# Fitting a helical minibinder to uracil-DNA glycosylase

How does a protein grip a surface that offers little to hold? This site on uracil-DNA glycosylase from Acidobacteriota consists of an alanine-rich helix and the loop-rich stretch after it. Small nonpolar side chains lie among polar backbone groups and scattered charges, and a binder must compensate for the water it displaces from any polar group it covers.

Target sequence: MSWPNSPGPRAPETLVTMSLSATQKRQRFLALSAEAAACIRCPAMCARAAVLTELNGPVDARVMFIGEAPGRKGADRTRVPFSGDQSGRNFERFLESIGLARSQIFITSAALCNPRSASGANRRPSSSEIRNCSDFLTRTIDLIQPSVIVTLGTVALEALKLIHDHEFSLKNDAARIRRWHDRLLIPLYHPSPQVLITSRKEKAQLRDYQVVSKAIRKVTGSLLPDFR

Starting binder, 82 residues: MATRAEREFEAEMRAYRSLEPRATAGERRRFNRFMEDVQQFRAAGSDNEEVEAAFVRILRRFVRRLRALIRRRARRRRRRRR

Folding the sequences together gives this model.
Amino acid sequence: MSWPNSPGPRAPETLVTMSLSATQKRQRFLALSAEAAACIRCPAMCARAAVLTELNGPVDARVMFIGEAPGRKGADRTRVPFSGDQSGRNFERFLESIGLARSQIFITSAALCNPRSASGANRRPSSSEIRNCSDFLTRTIDLIQPSVIVTLGTVALEALKLIHDHEFSLKNDAARIRRWHDRLLIPLYHPSPQVLITSRKEKAQLRDYQVVSKAIRKVTGSLLPDFR
Amino acid sequence: MATRAEREFEAEMRAYRSLEPRATAGERRRFNRFMEDVQQFRAAGSDNEEVEAAFVRILRRFVRRLRALIRRRARRRRRRRR
């Protein structure tokens, strides 16, 4: 009688879904990172770094920040999201204002590679570049399973529509706690120097990050509604 | 003794090497970065069959796409000469 002792093809695995351990998540993330490193879907991007590595943060992070794309002097050079340029320094100040460290969050972007114009300057990623890269964003969210997603700028917010449709906008939803795809979403303005001068000045962005702090406390269970 | 994943990986490596002279510098850089990740994983002493199988699939997809890009570039060169 070999049936009781010879399980059918993946019968135990198909009947019971097990949560991944931190070690299993890290190993699957390393494979995903290797796949991003090998990606040649966007010919204009093959000379760039694909910024999806362990430098993006811990795979068990409960909070994920999603930016637009690596900057030429920023993450494309440093391989660290929001590092090496003024946007990165602004972002760090805002995280510090709510007591968050990079070791507690995962940071990625809608496009993993730095898009450049013919002049060599940063440009916005095209819609086809975002679509080509959307599989990586989807799989990163699915693997890490963050409780809170924070988008930084319109491109990141729009990229989420490719995963699960929504009607959010910065005009209507900036710094508001929303539900999206079984988790909390907080759309924020981008921390770039240009945005700080024009659309969302530093004092307003510091207030926006207090909303992130509120959402984190709500999902960690470490804070009560009447916290001080 | 070589595992199935190791044999399949080496087969895809041979396919890549045959294409490499026609790859762009950016495409070669992407392959080199992928190989750095593979080597780093293996140097950590990990023996995870699932991850090794993923490396085979990634390399196979890379080779397939590289071949298509090379063919597309060759077709564009022929059209321009006409």
């Amino acid at each position: 009688m070999s049936w009781p002792n010879s399980p059918g093809p993946r019968a135990p695995e198909t009947l019971v879904t097990m949560s991944l351990s931190a070690t299993q998540k890290r190993q699957r993330f390393l494979a995903l990172s290797a796949e991003a490193a090998a990606c040649i879907r966007c010919p204009a991007m093959c000379a760039r770094a694909a910024v999806l590595t362990e430098l993006n943060g811990p795979v068990d992070a409960r909070v994920m920040f999603i930016g637009e794309a690596p900057g030429r002097k920023g993450a494309d050079r440093t391989r660290v999201p929001f590092s090496g340029d003024q946007s990165g320094r602004n972002f760090e100040r805002f995280l510090e204002s709510i007591g968050l460290a990079r070791s507690q969050i995962f940071i990625t972007s809608a496009a993993l590679c730095n898009p450049r114009s013919a002049s060599g300057a940063n440009r916005r990623p095209s819609s086809s570049e975002i679509r080509n890269c959307s599989d990586f964003l989807t799989r990163t969210i699915d693997l890490i399973q963050p409780s809170v997603i924070v988008t930084l700028g319109t491109v990141a917010l729009e990229a989420l529509k490719l995963i699960h449709d929504h009607e959010f906008s910065l005009k209507n939803d900036a710094a508001r706690i929303r539900r999206w795809h079984d988790r909390l979403l907080i759309p924020l303005y981008h921390p770039s120097p240009q945005v700080l001068i024009t659309s969302r000045k530093e004092k307003a962005q510091l207030r926006d990050y207090q909303v992130v702090s509120k959402a984190i406390r709500k999902v960690t269970g470490s804070l009560l509604p009447d916290f001080r | 003794m070589a595992t199935r994943a190791e044999r399949e990986f080496e087969a895809e490596m041979r396919a890549y090497r045959s294409l490499e002279p026609r790859a762009t510098a950016g495409e070669r850089r992407r392959f080199n970065r992928f190989m750095e990740d593979v080597q780093q994983f293996r140097a950590a002493g990990s023996d995870n069959e699932e991850v090794e199988a993923a490396f085979v699939r990634i390399l196979r997809r890379f080779v397939r796409r590289l071949r298509a890009l090379i063919r597309r570039r060759a077709r564009r060169r022929r059209r321009r000469r006409r």

Every structure and outcome here reflects a computed picture of the interface rather than a laboratory measurement. Each variant is made from the working design, the best binder so far, and compared with it. All replacements are in the binder, which faces the target with its second and third helices.

## Lysine in place of Arg30

Arg30, on the binder's second helix, hydrogen-bonds to the backbone of target Ala36, Cys39, Met45, Cys46 and Arg48, and lies against Ala38, Ile40 and Cys46. Relative to the working design, lysine makes the predicted interaction much weaker.

Lysine still touches target Cys39, Ile40 and Cys46, but bonds only to the backbone of Cys39 and Arg48. The charge is unchanged, so the likely loss is arginine's broad guanidinium group, which can reach more widely spaced acceptors.

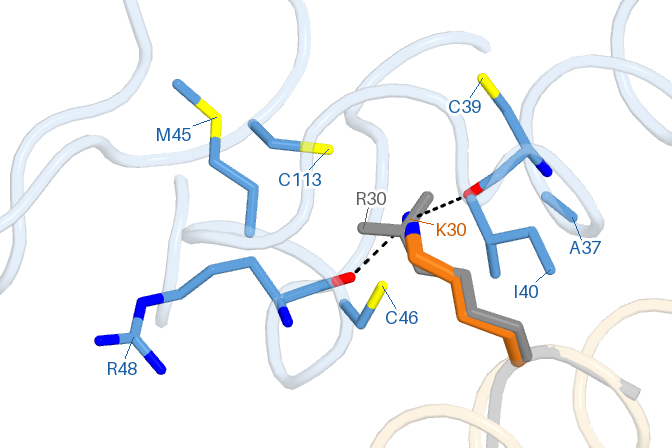
Lysine (orange) in place of Arg30 (gray), with target residues including Cys39, Ile40, Cys46 and Arg48 in blue. Only one of the repeated predictions is pictured each time, with dashes for its possible hydrogen bonds; some don't hold up in repeat predictions, and the text doesn't count them.

## Valine in place of Arg30, tyrosine in place of Phe62

This variant changes both the backbone-binding arginine and Phe62, a third-helix residue that rests on target Ala38 and Ile40. The binder with these replacements is predicted to underperform the working design by a wide margin.

It cannot be placed reliably on the target. Valine's side chain forms no hydrogen bonds and tyrosine adds a hydroxyl to a nonpolar contact, so either could be responsible.

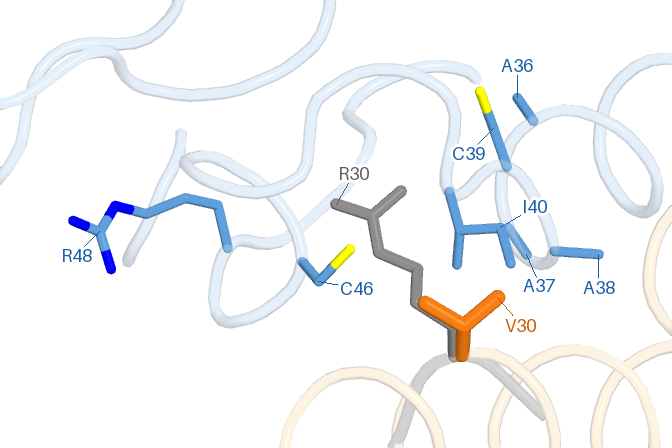
Valine in place of Arg30, overlaid on the earlier design's pose near target Cys39, Cys46 and Arg48.

## Lysine in place of Arg30, histidine in place of Phe31

Unlike Arg30, its neighbor Phe31 has no lasting contact with the target. Replacing the pair renders the binder far less potent in predicted binding.

No dependable bound arrangement emerges. Lysine alone is already costly, so histidine's share is unknown.

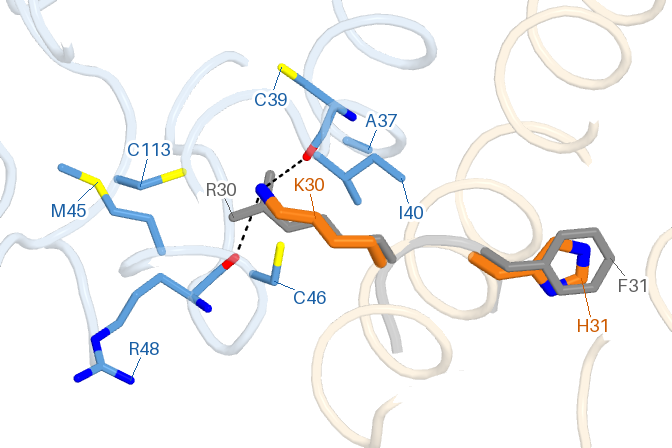
Lysine and histidine in place of Arg30 and Phe31, with target Cys39, Ile40 and Cys46.

## Histidine in place of Phe34, aspartate in place of Asn48

The binder's Phe34, on the second helix, covers target Ala34 and Ala38, while its loop residue Asn48 hydrogen-bonds to target Gln27. When both replacements are introduced, the modelled complex is much weaker.

The new contacts are uncertain. Histidine may be too polar for the alanine methyl groups, but aspartate's added charge could also contribute.

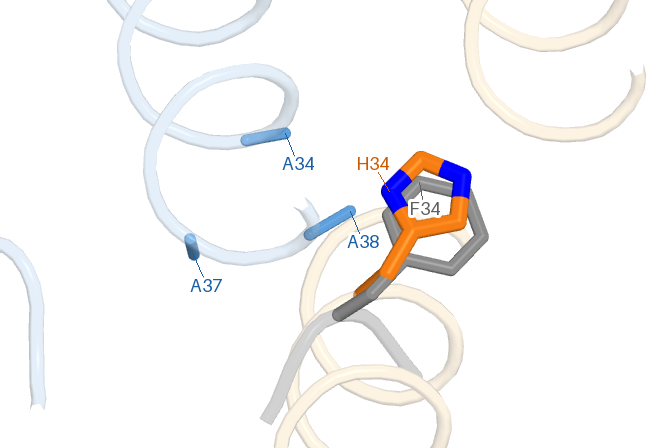
Histidine in place of Phe34, with target Ala34, Ala37 and Ala38.

## Leucine in place of Phe62

Here the only change is to the ring that meets target Ala38 and Ile40. Leucine greatly weakens predicted binding.

The binder has no well-defined position on the target. Since leucine is also hydrophobic, the ring's size or flat shape probably matters.

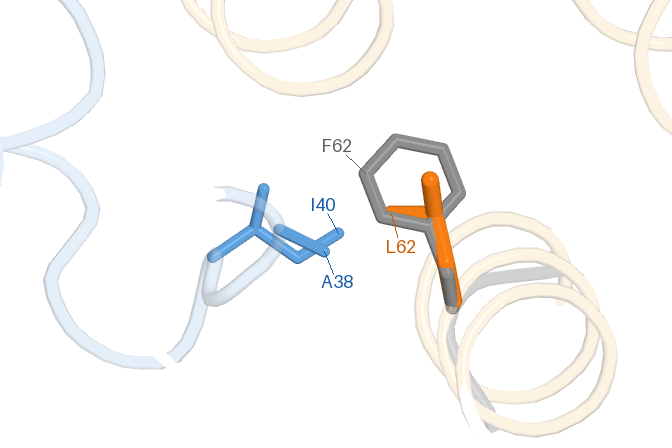
Leucine in place of Phe62, with target Ala38 and Ile40.

## Aspartate in place of Phe34, glutamine in place of Arg65

Phe34 sits over the target's alanines, and Arg65, on the third helix, leans against target Ile40 and Arg41. According to the prediction, this variant binds far worse than the working design.

Its placement is unresolved. Burying a carboxylate against methyl groups is a plausible penalty, though glutamine's effect cannot be separated from it.

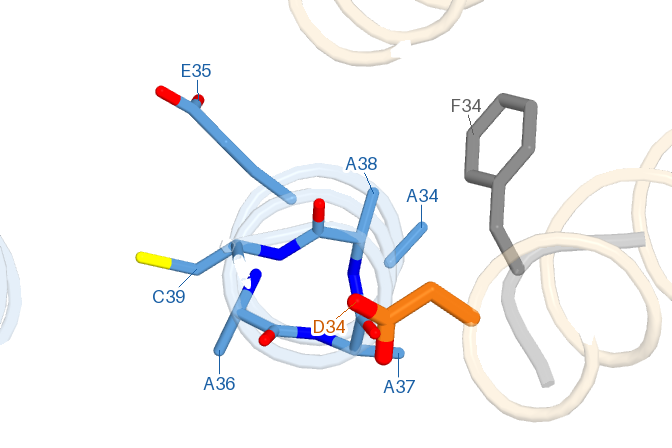
Aspartate in place of Phe34, overlaid on the earlier design's pose near target Ala34, Glu35 and Ala38.

## Alanine in place of Arg30

Alanine trims the side chain that reaches the target backbone down to a methyl group. Relative to the working design, this makes the computed interaction far weaker.

No trustworthy complex results. Alanine is unlikely to clash with anything, which suggests that losing arginine's contacts is damaging in itself.

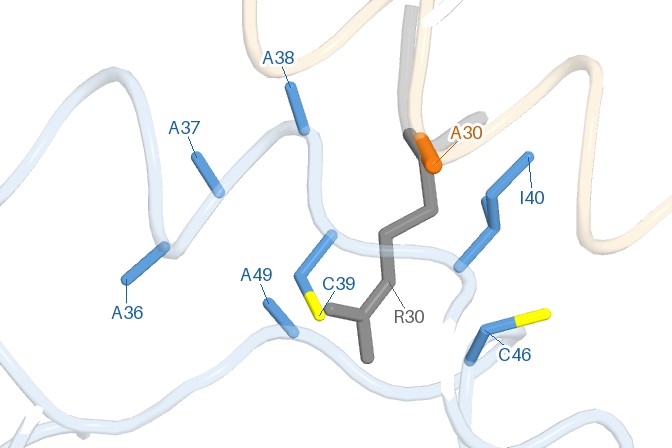
Alanine in place of Arg30, with target Cys39, Ile40 and Cys46.

## Leucine in place of Arg30

Besides hydrogen-bonding, Arg30 presses against target Ala38, Ile40 and Cys46. The binder with leucine here is expected to fall well short of the working design.

Its contacts cannot be assigned with confidence. Nonpolar bulk apparently cannot stand in for bonds to the backbone.

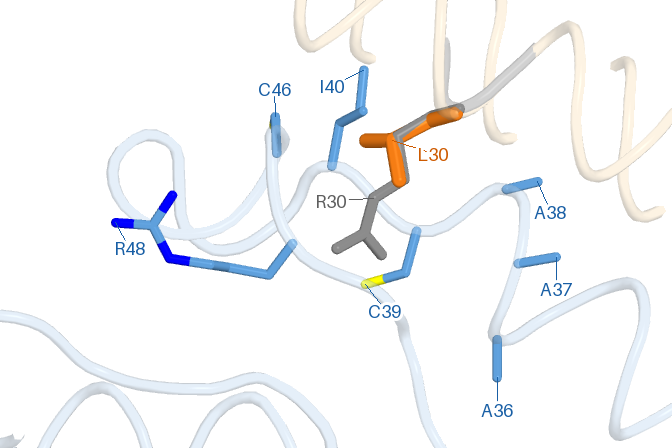
Leucine in place of Arg30, overlaid on the earlier design's pose near target Ala38, Ile40 and Cys46.

## Serine in place of Asp37

Asp37, on the binder's second helix, lies against target Ala34. Serine renders the binder more potent in predicted binding, and this variant becomes the working design.

Serine touches the same alanine, so the contacts alone do not explain the gain. A small neutral side chain probably costs less to strip of water than a carboxylate does beside this nonpolar patch.

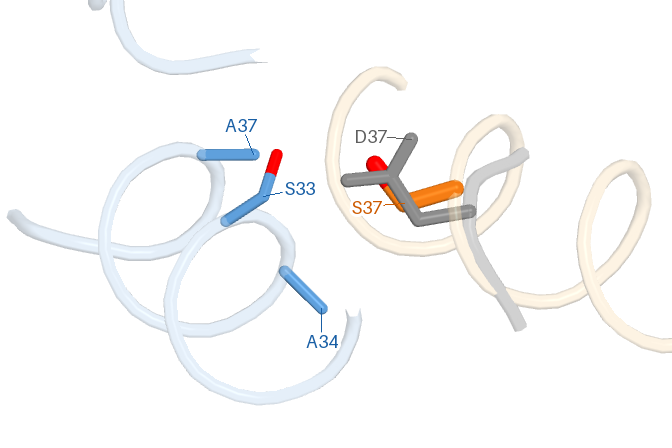
Serine in place of Asp37, with target Ser33, Ala34 and Ala37.

## Lysine in place of Arg30, alongside Ser37

In the new working design, Arg30 holds the same target backbone groups as before. When lysine is introduced, the predicted complex is again much weaker.

Bonds to target Cys39 and Arg48 survive, while those to Ala36, Met45 and Cys46 disappear. Binder Arg33 gains a contact with target Ala49, evidently too little to compensate.

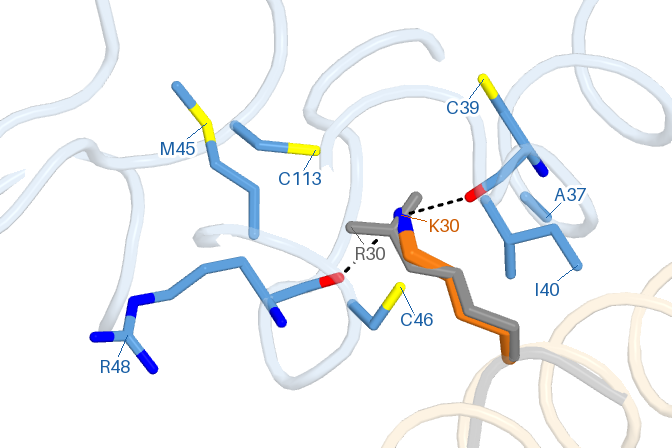
Lysine in place of Arg30, with target Cys39, Met45, Cys46 and Arg48.

## Leucine in place of Arg30, alongside Ser37

A nonpolar side chain again replaces the backbone-binding arginine, now with serine at binder position 37. The replacement sharply weakens modelled binding.

No reliable binding geometry appears. Whatever serine contributes, it does not seem to relieve the need for arginine's hydrogen bonds.

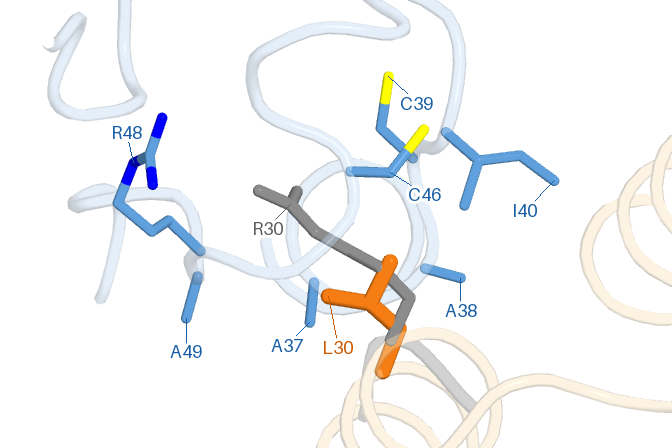
Leucine in place of Arg30, with target Cys39, Ile40 and Cys46.

## Methionine in place of Phe41, isoleucine in place of Phe62

In the working design, second-helix Phe41 rests on target Leu30, and Phe62 spans target Ala38 and Ile40. According to the prediction, the double variant binds far worse.

Methionine keeps the Leu30 contact, but isoleucine reaches only Ala38. Binder Phe55 and Ile58 also lose touch with target Ala34, although binder Arg33 gains a bond to the backbone of target Arg48. Looser seating of the third helix would fit the earlier leucine result at position 62, but neither replacement is tested alone.

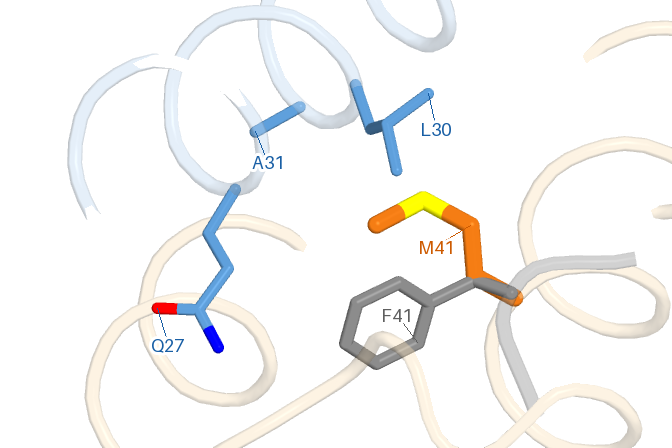
Methionine in place of Phe41, with target Gln27, Leu30 and Ala31.

## Glutamine in place of Glu27, asparagine in place of Phe34

On the binder's second helix, Glu27 only grazes target Ile40 and Cys46, whereas Phe34 covers target Ala34 and Ala38. Relative to the working design, these replacements make the predicted interaction much weaker.

The bound arrangement is uncertain. Every polar replacement of Phe34 has fared badly, suggesting that the alanines favor a nonpolar cover, though each came with a second change.

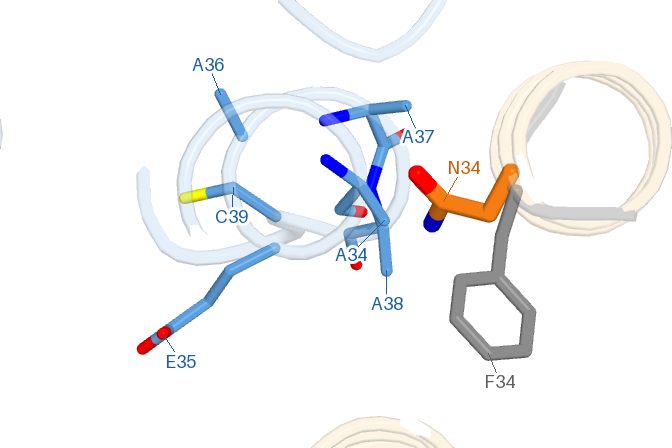
Asparagine in place of Phe34, overlaid on the earlier design's pose near target Ala34 and Ala38.

## Tyrosine in place of Asn48

The binder's loop residue Asn48 only brushes target Gln27 in the working design. The binder with tyrosine is predicted to underperform that design.

Tyrosine settles against Gln27, but binder Ile58 loses target Ala34, and binder Arg61 comes near the like-charged target Arg139. A fuller local contact may come at the price of a poorer fit elsewhere.

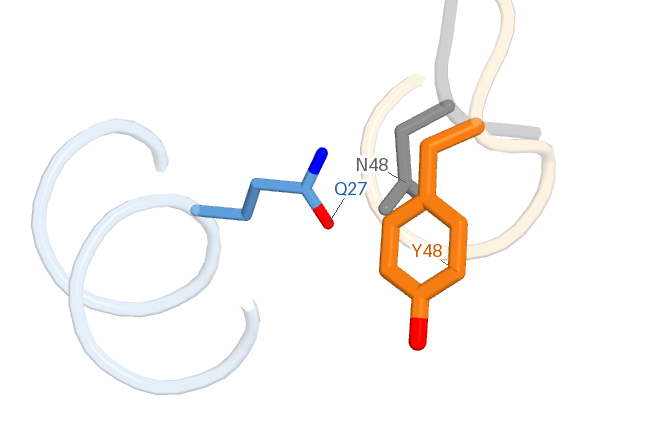
Tyrosine in place of Asn48, with target Gln27.

## Tyrosine in place of Phe41

This replacement adds a hydroxyl to the ring that touches target Leu30. It renders the binder less potent in computed binding.

The ring still meets Leu30, so the contacts offer no explanation. The hydroxyl may be partly buried without a partner.

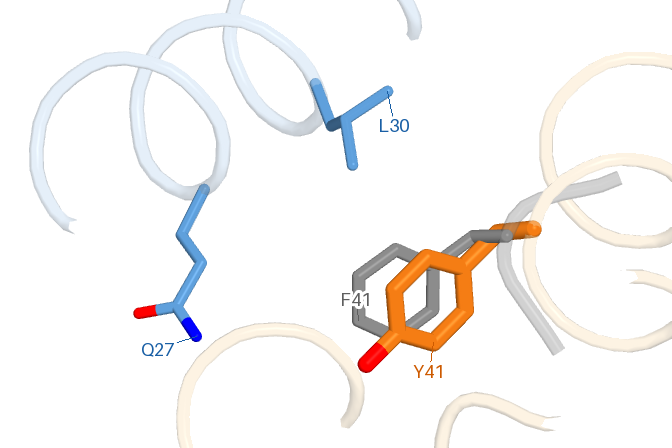
Tyrosine in place of Phe41, with target Gln27 and Leu30.

## Lysine in place of Ile58

Ile58, on the binder's third helix, sits against target Ala34 and Glu35. When lysine is introduced, the modelled complex is far weaker.

The variant finds no convincing position on the target. Although lysine could in principle pair with Glu35, the cost of burying its charge probably dominates.

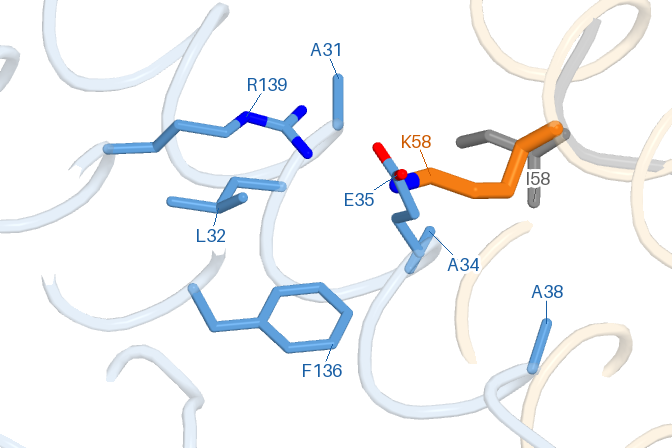
Lysine in place of Ile58, overlaid on the earlier design's pose near target Ala34, Glu35 and Arg139.

## Glutamine in place of Glu8, alanine in place of Arg33

Glu8, on the binder's first helix, makes no persistent target contact, while Arg33, on the second, lies near the positive charge of target Arg79. Together the replacements improve predicted binding, and both enter the working design.

Gln8 likewise has no steady partner, and Ala33 lightly touches target Ala37. Relief of charge repulsion is a reasonable explanation, but neither replacement can be credited separately.

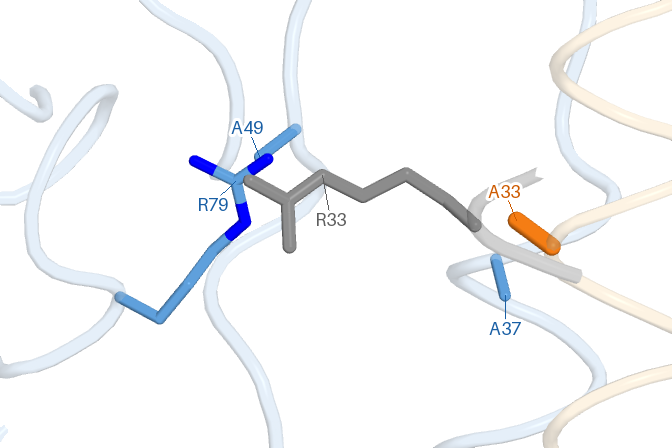
Alanine in place of Arg33, with target Ala37, Ala49 and Arg79.

## The resulting design

The best design overall carries glutamine in place of Glu8, alanine in place of Arg33 and serine in place of Asp37. It is predicted to bind far better than the starting binder, with a confidently modelled interface.

Final sequence: MATRAERQFEAEMRAYRSLEPRATAGERRRFNAFMESVQQFRAAGSDNEEVEAAFVRILRRFVRRLRALIRRRARRRRRRRR

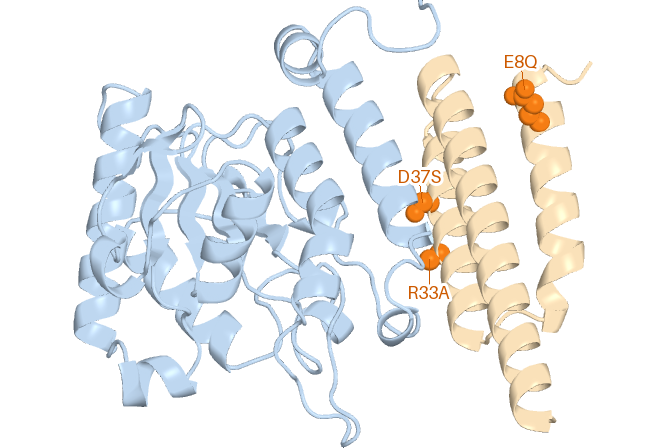
The whole final complex, with the target in pale blue, the binder in pale orange and side chains that differ from the start as orange spheres.

## What this target wants from a binder

The predictions favor arginine at binder position 30, where in the final design it bonds to the backbone of target Cys39, Met45, Cys46 and Arg48. Neither lysine's charge nor leucine's bulk substitutes for it.

They also favor a nonpolar cover for the target's Leu30, Ala34, Ala38 and Ile40. Single replacements support phenylalanine at binder positions 41 and 62, and isoleucine over lysine at nearby 58, while the case for Phe34 rests on paired changes. Binder Phe55 and Leu69 extend this surface, and binder Glu50 and Arg61 form salt bridges with target Arg28 and Glu35, respectively, though these positions go untested.

Elsewhere on the binder, the predictions prefer small, neutral serine to aspartate at 37, asparagine to bulky tyrosine at 48, and possibly a small uncharged residue at 33. They argue against putting charged or polar groups on the nonpolar patch, shrinking the ring at 62 and, more tentatively, bringing further positive charge near the target's arginines.